User: The target is the DUF1488 domain-containing protein from Pararobbsia alpina.

Target sequence: MNIKLSTEPTLSGDGQFLEFVTEVNGREVRCALAREALETWFWVPPDAALSRLTRAYLDGSKRIAVVLERRIVKQAAEPVVLRAEHFSG

Starting minibinder: SEKERGEAFFKGQVRLIAKLKARGYSPDAIFQFFKKNRDKIRAIFTAFYETGDEAALDAALDALI

Predicted structure:
């Protein structure tokens, strides 16, 4: 796995995505992880603050990296978006 | 601990997804199932974390589906 997730994600302007950068084969790729994915698959409470979302993201980074690798192959444009339905396969 | 709870929840989640796939659920249908049944699923996984009882987990998941 050649994916390294950043440790300092931020919230999007609408609060619906956790934005982060990953390094893929030496290149930085901008990514967004839907809040709904964190709520559904990492059991984050509704309306959780950035600190709680960040903890789930860091704790779940291996699962997120697996899903991200699949999405990078399928999505050419940045940001590469990870939605809740991408975690159910 | 929080780590142990997370591990128990993930194990239960993997098991529920496998059962839904076996019944022909698409990825989107699995996602919708988790959304619809969030509170019941959380309760089942919490009980599994507290007891470690895999047979009870399977029985509860089968009954939910």

Every structure and binding outcome here comes from computation, not measurement.

Would you expect R to N at position 38 of the binder to destabilise the complex?

Expert: Yes, the complex is likely destabilised, and severely. R38, in the binder's second helix, hydrogen bonds to the backbone of target E39 and V44 and rests against W43. Asparagine keeps touching W43 and forms hydrogen bonds there and with the T40 backbone, but those to E39 and V44 disappear. Arginine's long reach probably matters here.

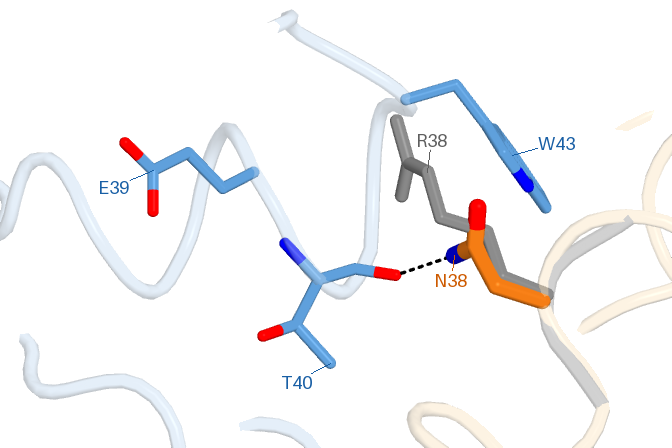
R to N at position 38 near target E39, T40 and W43, with the old binder laid onto the new pose, the old side chain gray, the new one orange and target residues blue. Throughout, dashed lines are the polar contacts of just the one model drawn; a bond that most other predictions lack is treated as absent in the text.

User: Is the interaction likely to be reinforced by F to V at position 34?

Expert: No, it is likely undermined. F34, also in the second helix, lies against the target's W41 and W43, while valine reaches only W41. A small branched side chain presumably fills this space less well than an aromatic ring.

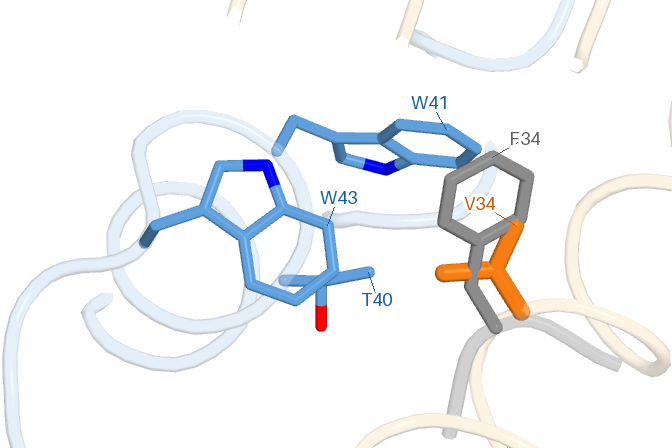
F to V at position 34, with target T40, W41 and W43.

User: Does F to G at position 31 give better predicted affinity than the current lead has?

Expert: No, predicted affinity is much poorer. The binder's F31 nestles among target E36, T40, W41, A84 and E85, bridging separate helical stretches. With glycine, no reliable bound arrangement emerges. Removing the side chain probably empties that site, and glycine may also loosen the binder's helix.

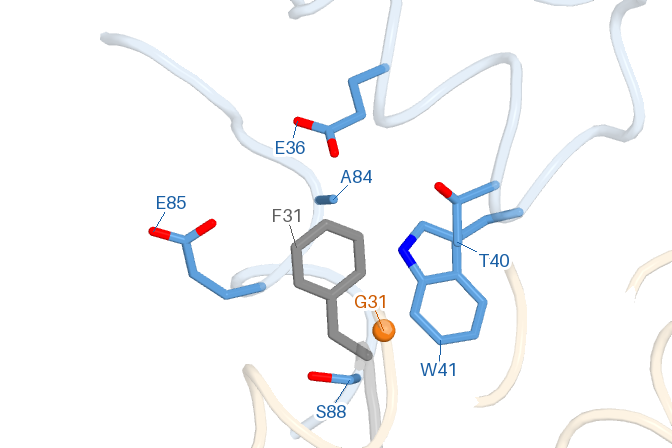
F to G at position 31, with target E36, T40, W41, A84, E85 and S88.

User: I'm worried Q to A at position 13 might wreck binding. Should I be?

Expert: Yes, binding is predicted to worsen sharply. Q13, in the binder's first helix, leans on target W41 and hydrogen bonds to W43. The alanine variant cannot be placed on the target with any certainty, plausibly because a methyl group offers neither the reach nor the polar tip.

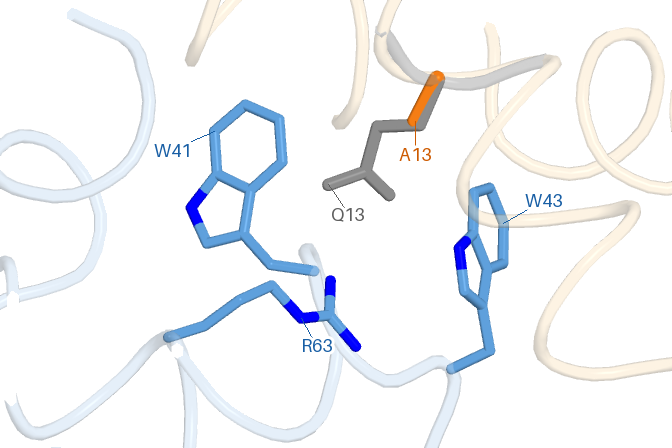
Q to A at position 13, with the variant laid onto the earlier pose beside target W41, W43 and R63.

User: Is binding gained or reduced with F to L at position 34?

Expert: Reduced, according to the prediction. Leucine touches target T40 and W41, where phenylalanine touches W41 and W43. Elsewhere, the binder's F10 leaves target R63, and its K21 and P27 lose hydrogen bonds to G89 and S88. Taken with valine, this suggests that being hydrophobic is not enough at position 34.

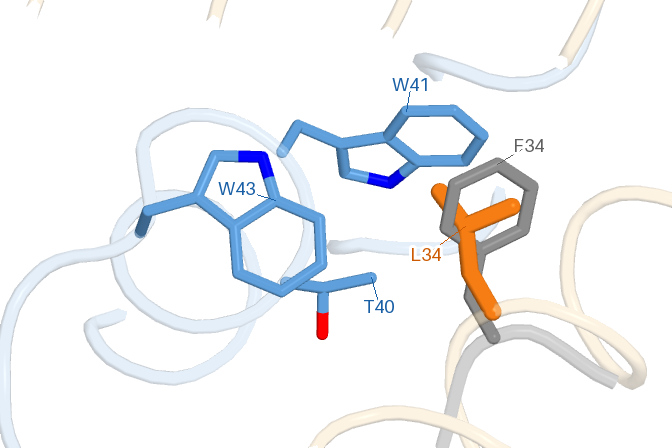
F to L at position 34, with target T40, W41 and W43.

User: How is the thermodynamic favourability of binding affected by I to M at position 41?

Expert: It is predicted to fall steeply. The binder's I41, in the second helix, sits against the target's loop residue W43, and methionine leaves the model without a dependable pose. Both residues are hydrophobic, so isoleucine's compact, branched shape may be what counts.

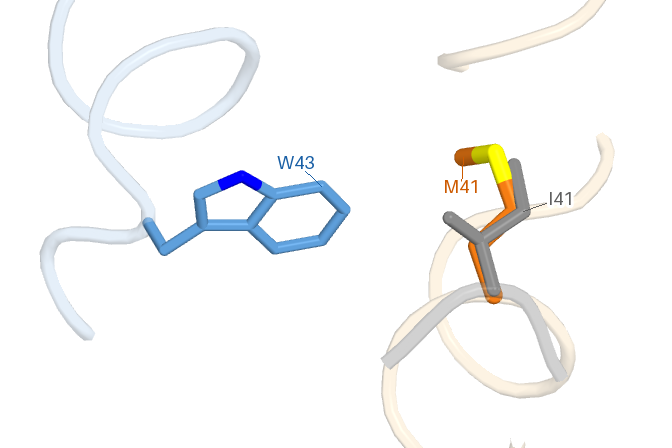
I to M at position 41, with target W43.

User: Would you expect Q to H at position 13 to destabilise the complex?

Expert: Yes, it is likely to be greatly destabilised. Glutamine's contacts with target W41 and W43 give way to an uncertain placement of the binder. Histidine can hydrogen bond too, but its rigid ring probably cannot put polar atoms where the flexible amide does.

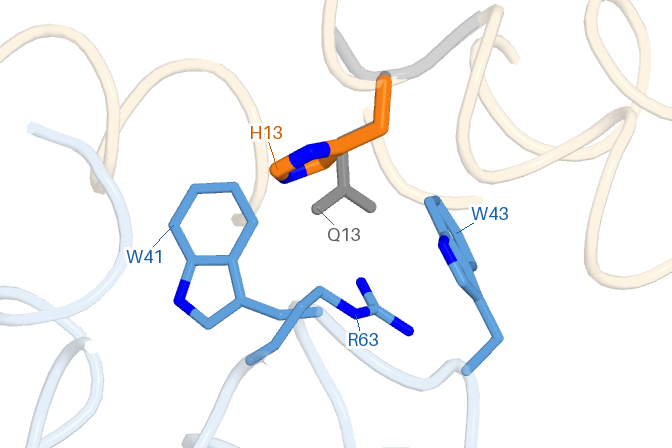
Q to H at position 13, with the variant laid onto the earlier pose beside target W41, W43 and R63.

User: Is K to E at position 35 likely to reinforce the interaction?

Expert: No, it is likely badly undermined. K35, on the binder's second helix, forms a salt bridge with target E36, and the glutamate variant finds no convincing way to dock. Reversing the charge presumably turns attraction into repulsion.

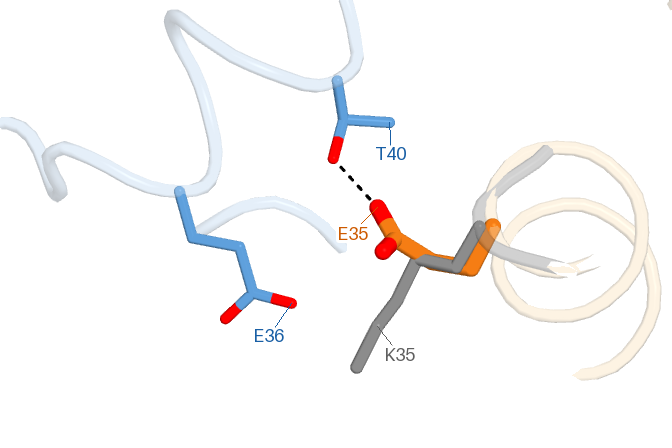
K to E at position 35, with target E36 and T40.

User: Does R to F at position 42 beat the current lead on predicted affinity?

Expert: Yes, predicted affinity is better, and this variant becomes the current lead. Both residues lie against target W43 from the binder's second helix, so the contact partner stays the same. A flat, nonpolar ring may simply suit the tryptophan better than a flexible, charged chain.

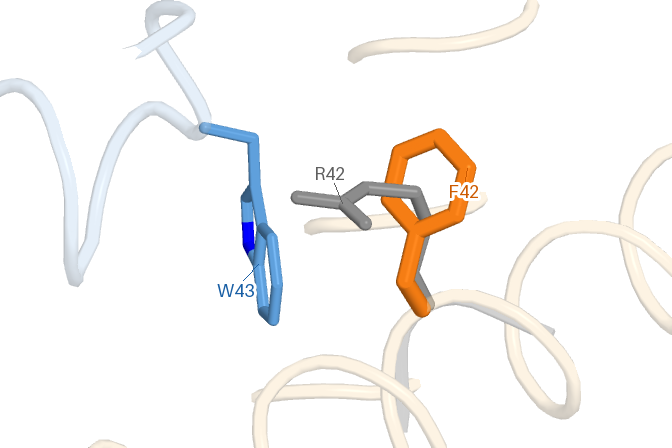
R to F at position 42, with target W43.

User: Should I worry that F to D at position 31 might wreck binding?

Expert: Yes, predicted binding is far weaker. The fit of binder F31 against target T40, W41 and A84 is gone, and no trustworthy pose replaces it. Aspartate, like glycine, lacks hydrophobic bulk, and it would also bring negative charge close to target E36 and E85.

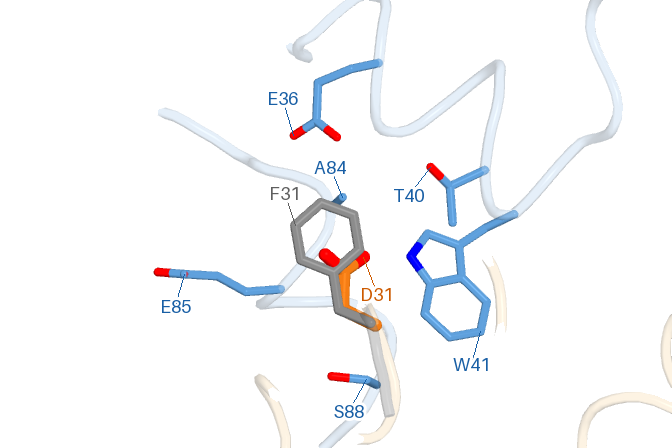
F to D at position 31, with target E36, T40, W41, A84, E85 and S88.

User: With F42 now in the binder, is binding gained or reduced by F to L at position 34?

Expert: Reduced in the prediction, this time by a large margin. Leucine again meets target T40 and W41 in place of W41 and W43. The preference for phenylalanine holds in both backgrounds, though the contacts don't explain the bigger penalty.

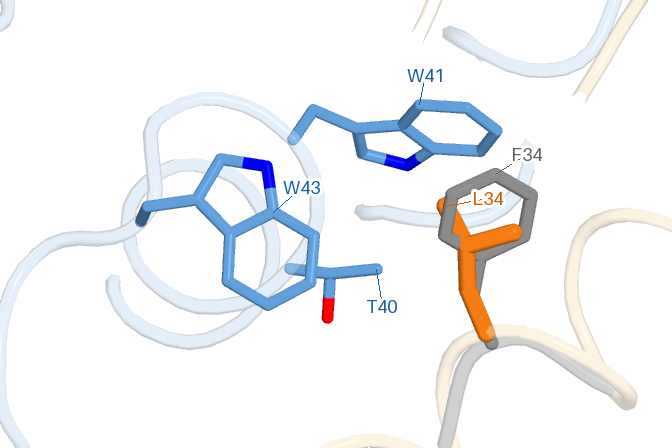
F to L at position 34, with target T40, W41 and W43.

User: What does F to H at position 9 do to the favourability of binding?

Expert: It is predicted to go down. F9 presses on target W43 from the binder's first helix, whereas histidine only grazes it. Binder Q13 and F34 also lose contacts with W43, R38 loses its bond to target V44, and binder D28 comes near the like-charged target E85. The smaller, more polar ring probably supports the W43 loop less well.

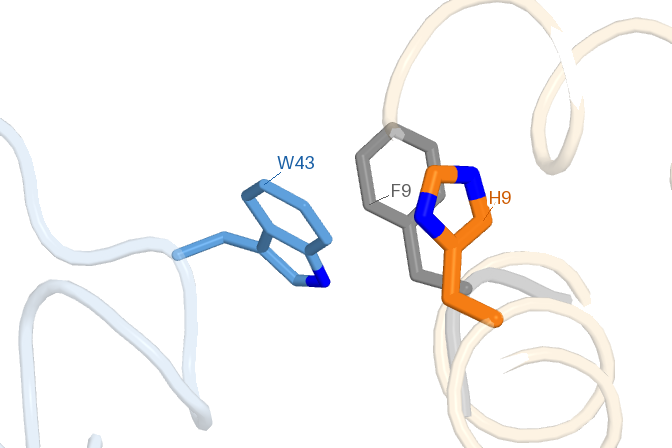
F to H at position 9, with target W43.

User: Would you expect D to R at position 28 to destabilise the complex?

Expert: No, the complex is likely stabilised, and this variant becomes the current lead, keeping F42. D28, early in the binder's second helix, only brushes target S88. Arginine lies along target E85 and forms a salt bridge with it, so complementary charge is the likely benefit. Meanwhile binder I17 gains contact with target W41, while F34's contact and Q13's hydrogen bond with W43 lapse, suggesting those are dispensable.

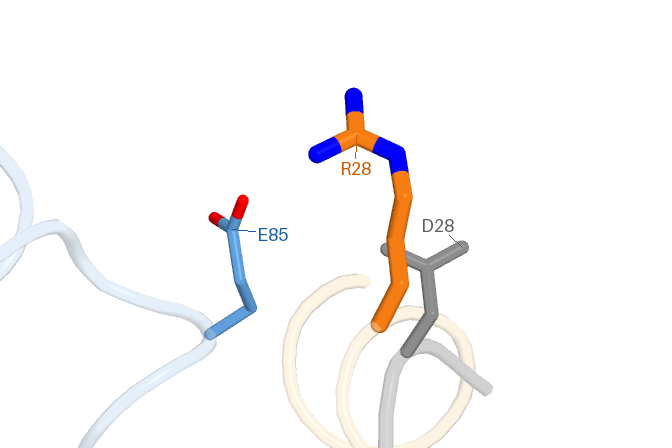
D to R at position 28, with target E85.

User: Is the interaction likely to be reinforced by Q to E at position 32?

Expert: No, it is likely left as is, so the current lead stays. Neither residue at this second-helix position keeps in touch with the target, which may be why the added negative charge is tolerated.

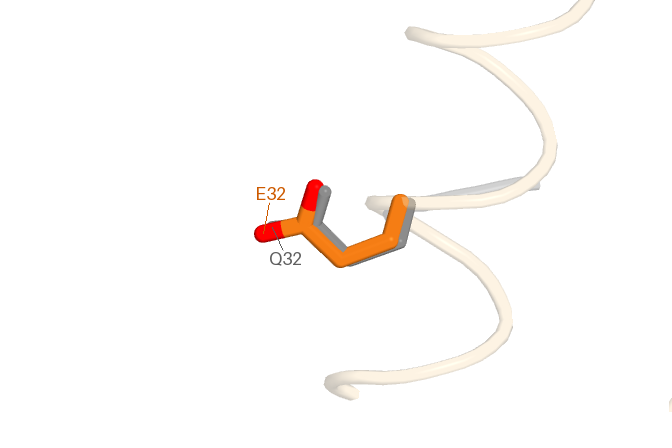
Q to E at position 32, with no target residue close enough to draw.

User: Does G to A at position 12 improve predicted affinity over the current lead?

Expert: No, predicted affinity is about equal, and the replacement is not kept. Neither residue makes lasting target contact from this spot in the first helix. Other contacts shuffle, with binder Q13 and F34 regaining target W43 while I17 leaves W41 and K21 leaves G89. Alanine generally favors helices, but no net benefit shows.

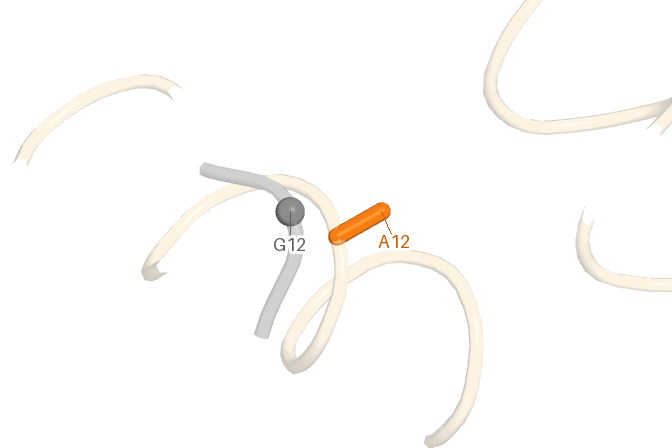
G to A at position 12, with no target residue close enough to draw.

User: I'm worried about Q to D at position 13. Could it wreck binding?

Expert: Yes, binding is predicted to suffer heavily. In the current lead, Q13 rests on target W41 and hydrogen bonds to its backbone. Aspartate trades that for a hydrogen bond to W43 and a salt bridge with target R63. Those look attractive, but together with alanine and histidine, the result suggests this site needs glutamine's length and neutral amide.

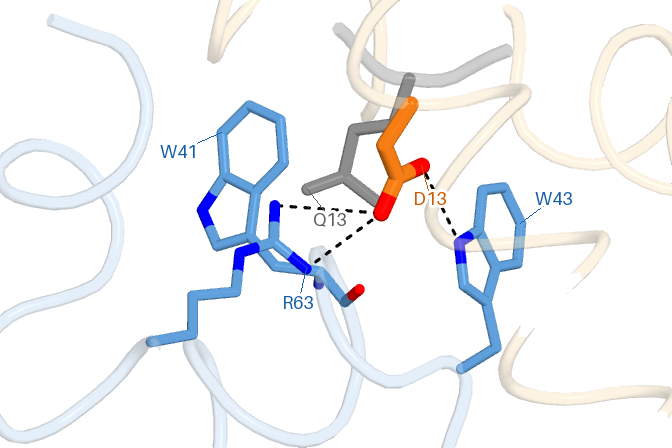
Q to D at position 13, with target W41, W43 and R63.

User: Is binding gained or reduced with K to L at position 21?

Expert: Greatly reduced, the prediction says. K21, in the binder's first helix, touches target G89 and hydrogen bonds to its backbone. Leucine has no side-chain donor and makes no persistent contact, and binder I17 also leaves target W41. Lysine's charged tip may suit this end of the target chain, but the same contacts vanish without penalty in the A12 variant, so they don't fully explain the drop.

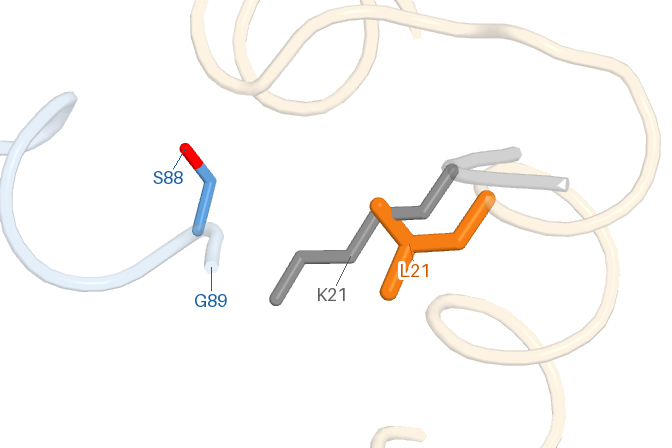
K to L at position 21, with target S88 and G89.

User: How is the favourability of binding affected by F to L at position 31?

Expert: It is predicted to be essentially unaffected, so the current lead keeps F31. Leucine retains the contacts with target T40, W41, A84 and E85, giving up only E36. Set against glycine and aspartate, this suggests the site needs hydrophobic bulk but not necessarily an aromatic ring.

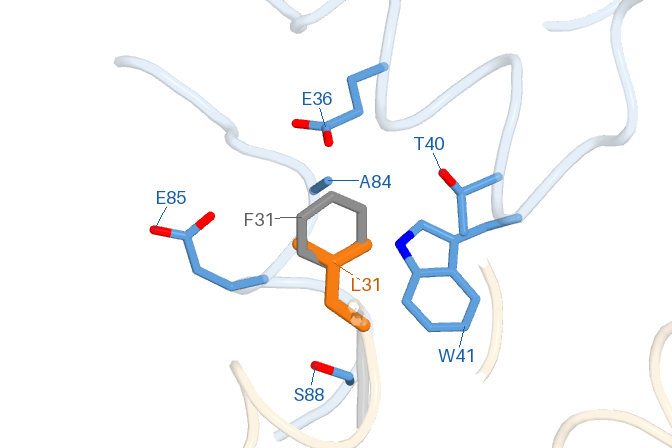
F to L at position 31, with target E36, T40, W41, A84, E85 and S88.

User: Which design is best overall, and what does this target want from a binder?

Expert: The best design carries R to F at position 42 and D to R at position 28. It is predicted to bind far better than the starting design, with a confidently modelled interface.

Final sequence: SEKERGEAFFKGQVRLIAKLKARGYSPRAIFQFFKKNRDKIFAIFTAFYETGDEAALDAALDALI

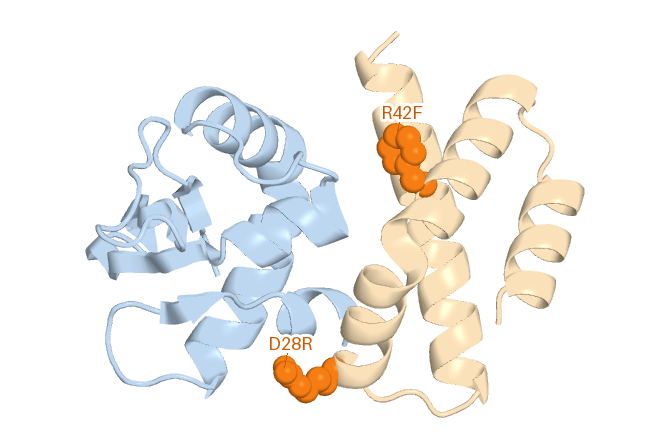
The final complex, with the target pale blue, the binder pale orange and the side chains that differ from the start as orange spheres.

The predictions favor nonpolar cover for the target's W43, supplied by binder F9, I41, F42 and F45, though F45 is untested. Beside target W41, they favor phenylalanine at binder position 34 and glutamine at 13, while position 31 accepts either phenylalanine or leucine.

Around that core, they favor positive side chains: R28 facing target E85, K35 facing E36, R38 reaching the backbone of E39 and V44, and K21 near G89. Binder positions 12 and 32 tolerate the replacements tried, without gain.

The predictions argue against negative charge at binder positions 13, 28, 31 and 35, and against emptying the site at 31 or shortening the side chain at 38. They also warn against seemingly mild swaps, such as histidine at 9 or 13, leucine or valine at 34, and methionine at 41, and against giving up the lysine at 21 for a nonpolar residue.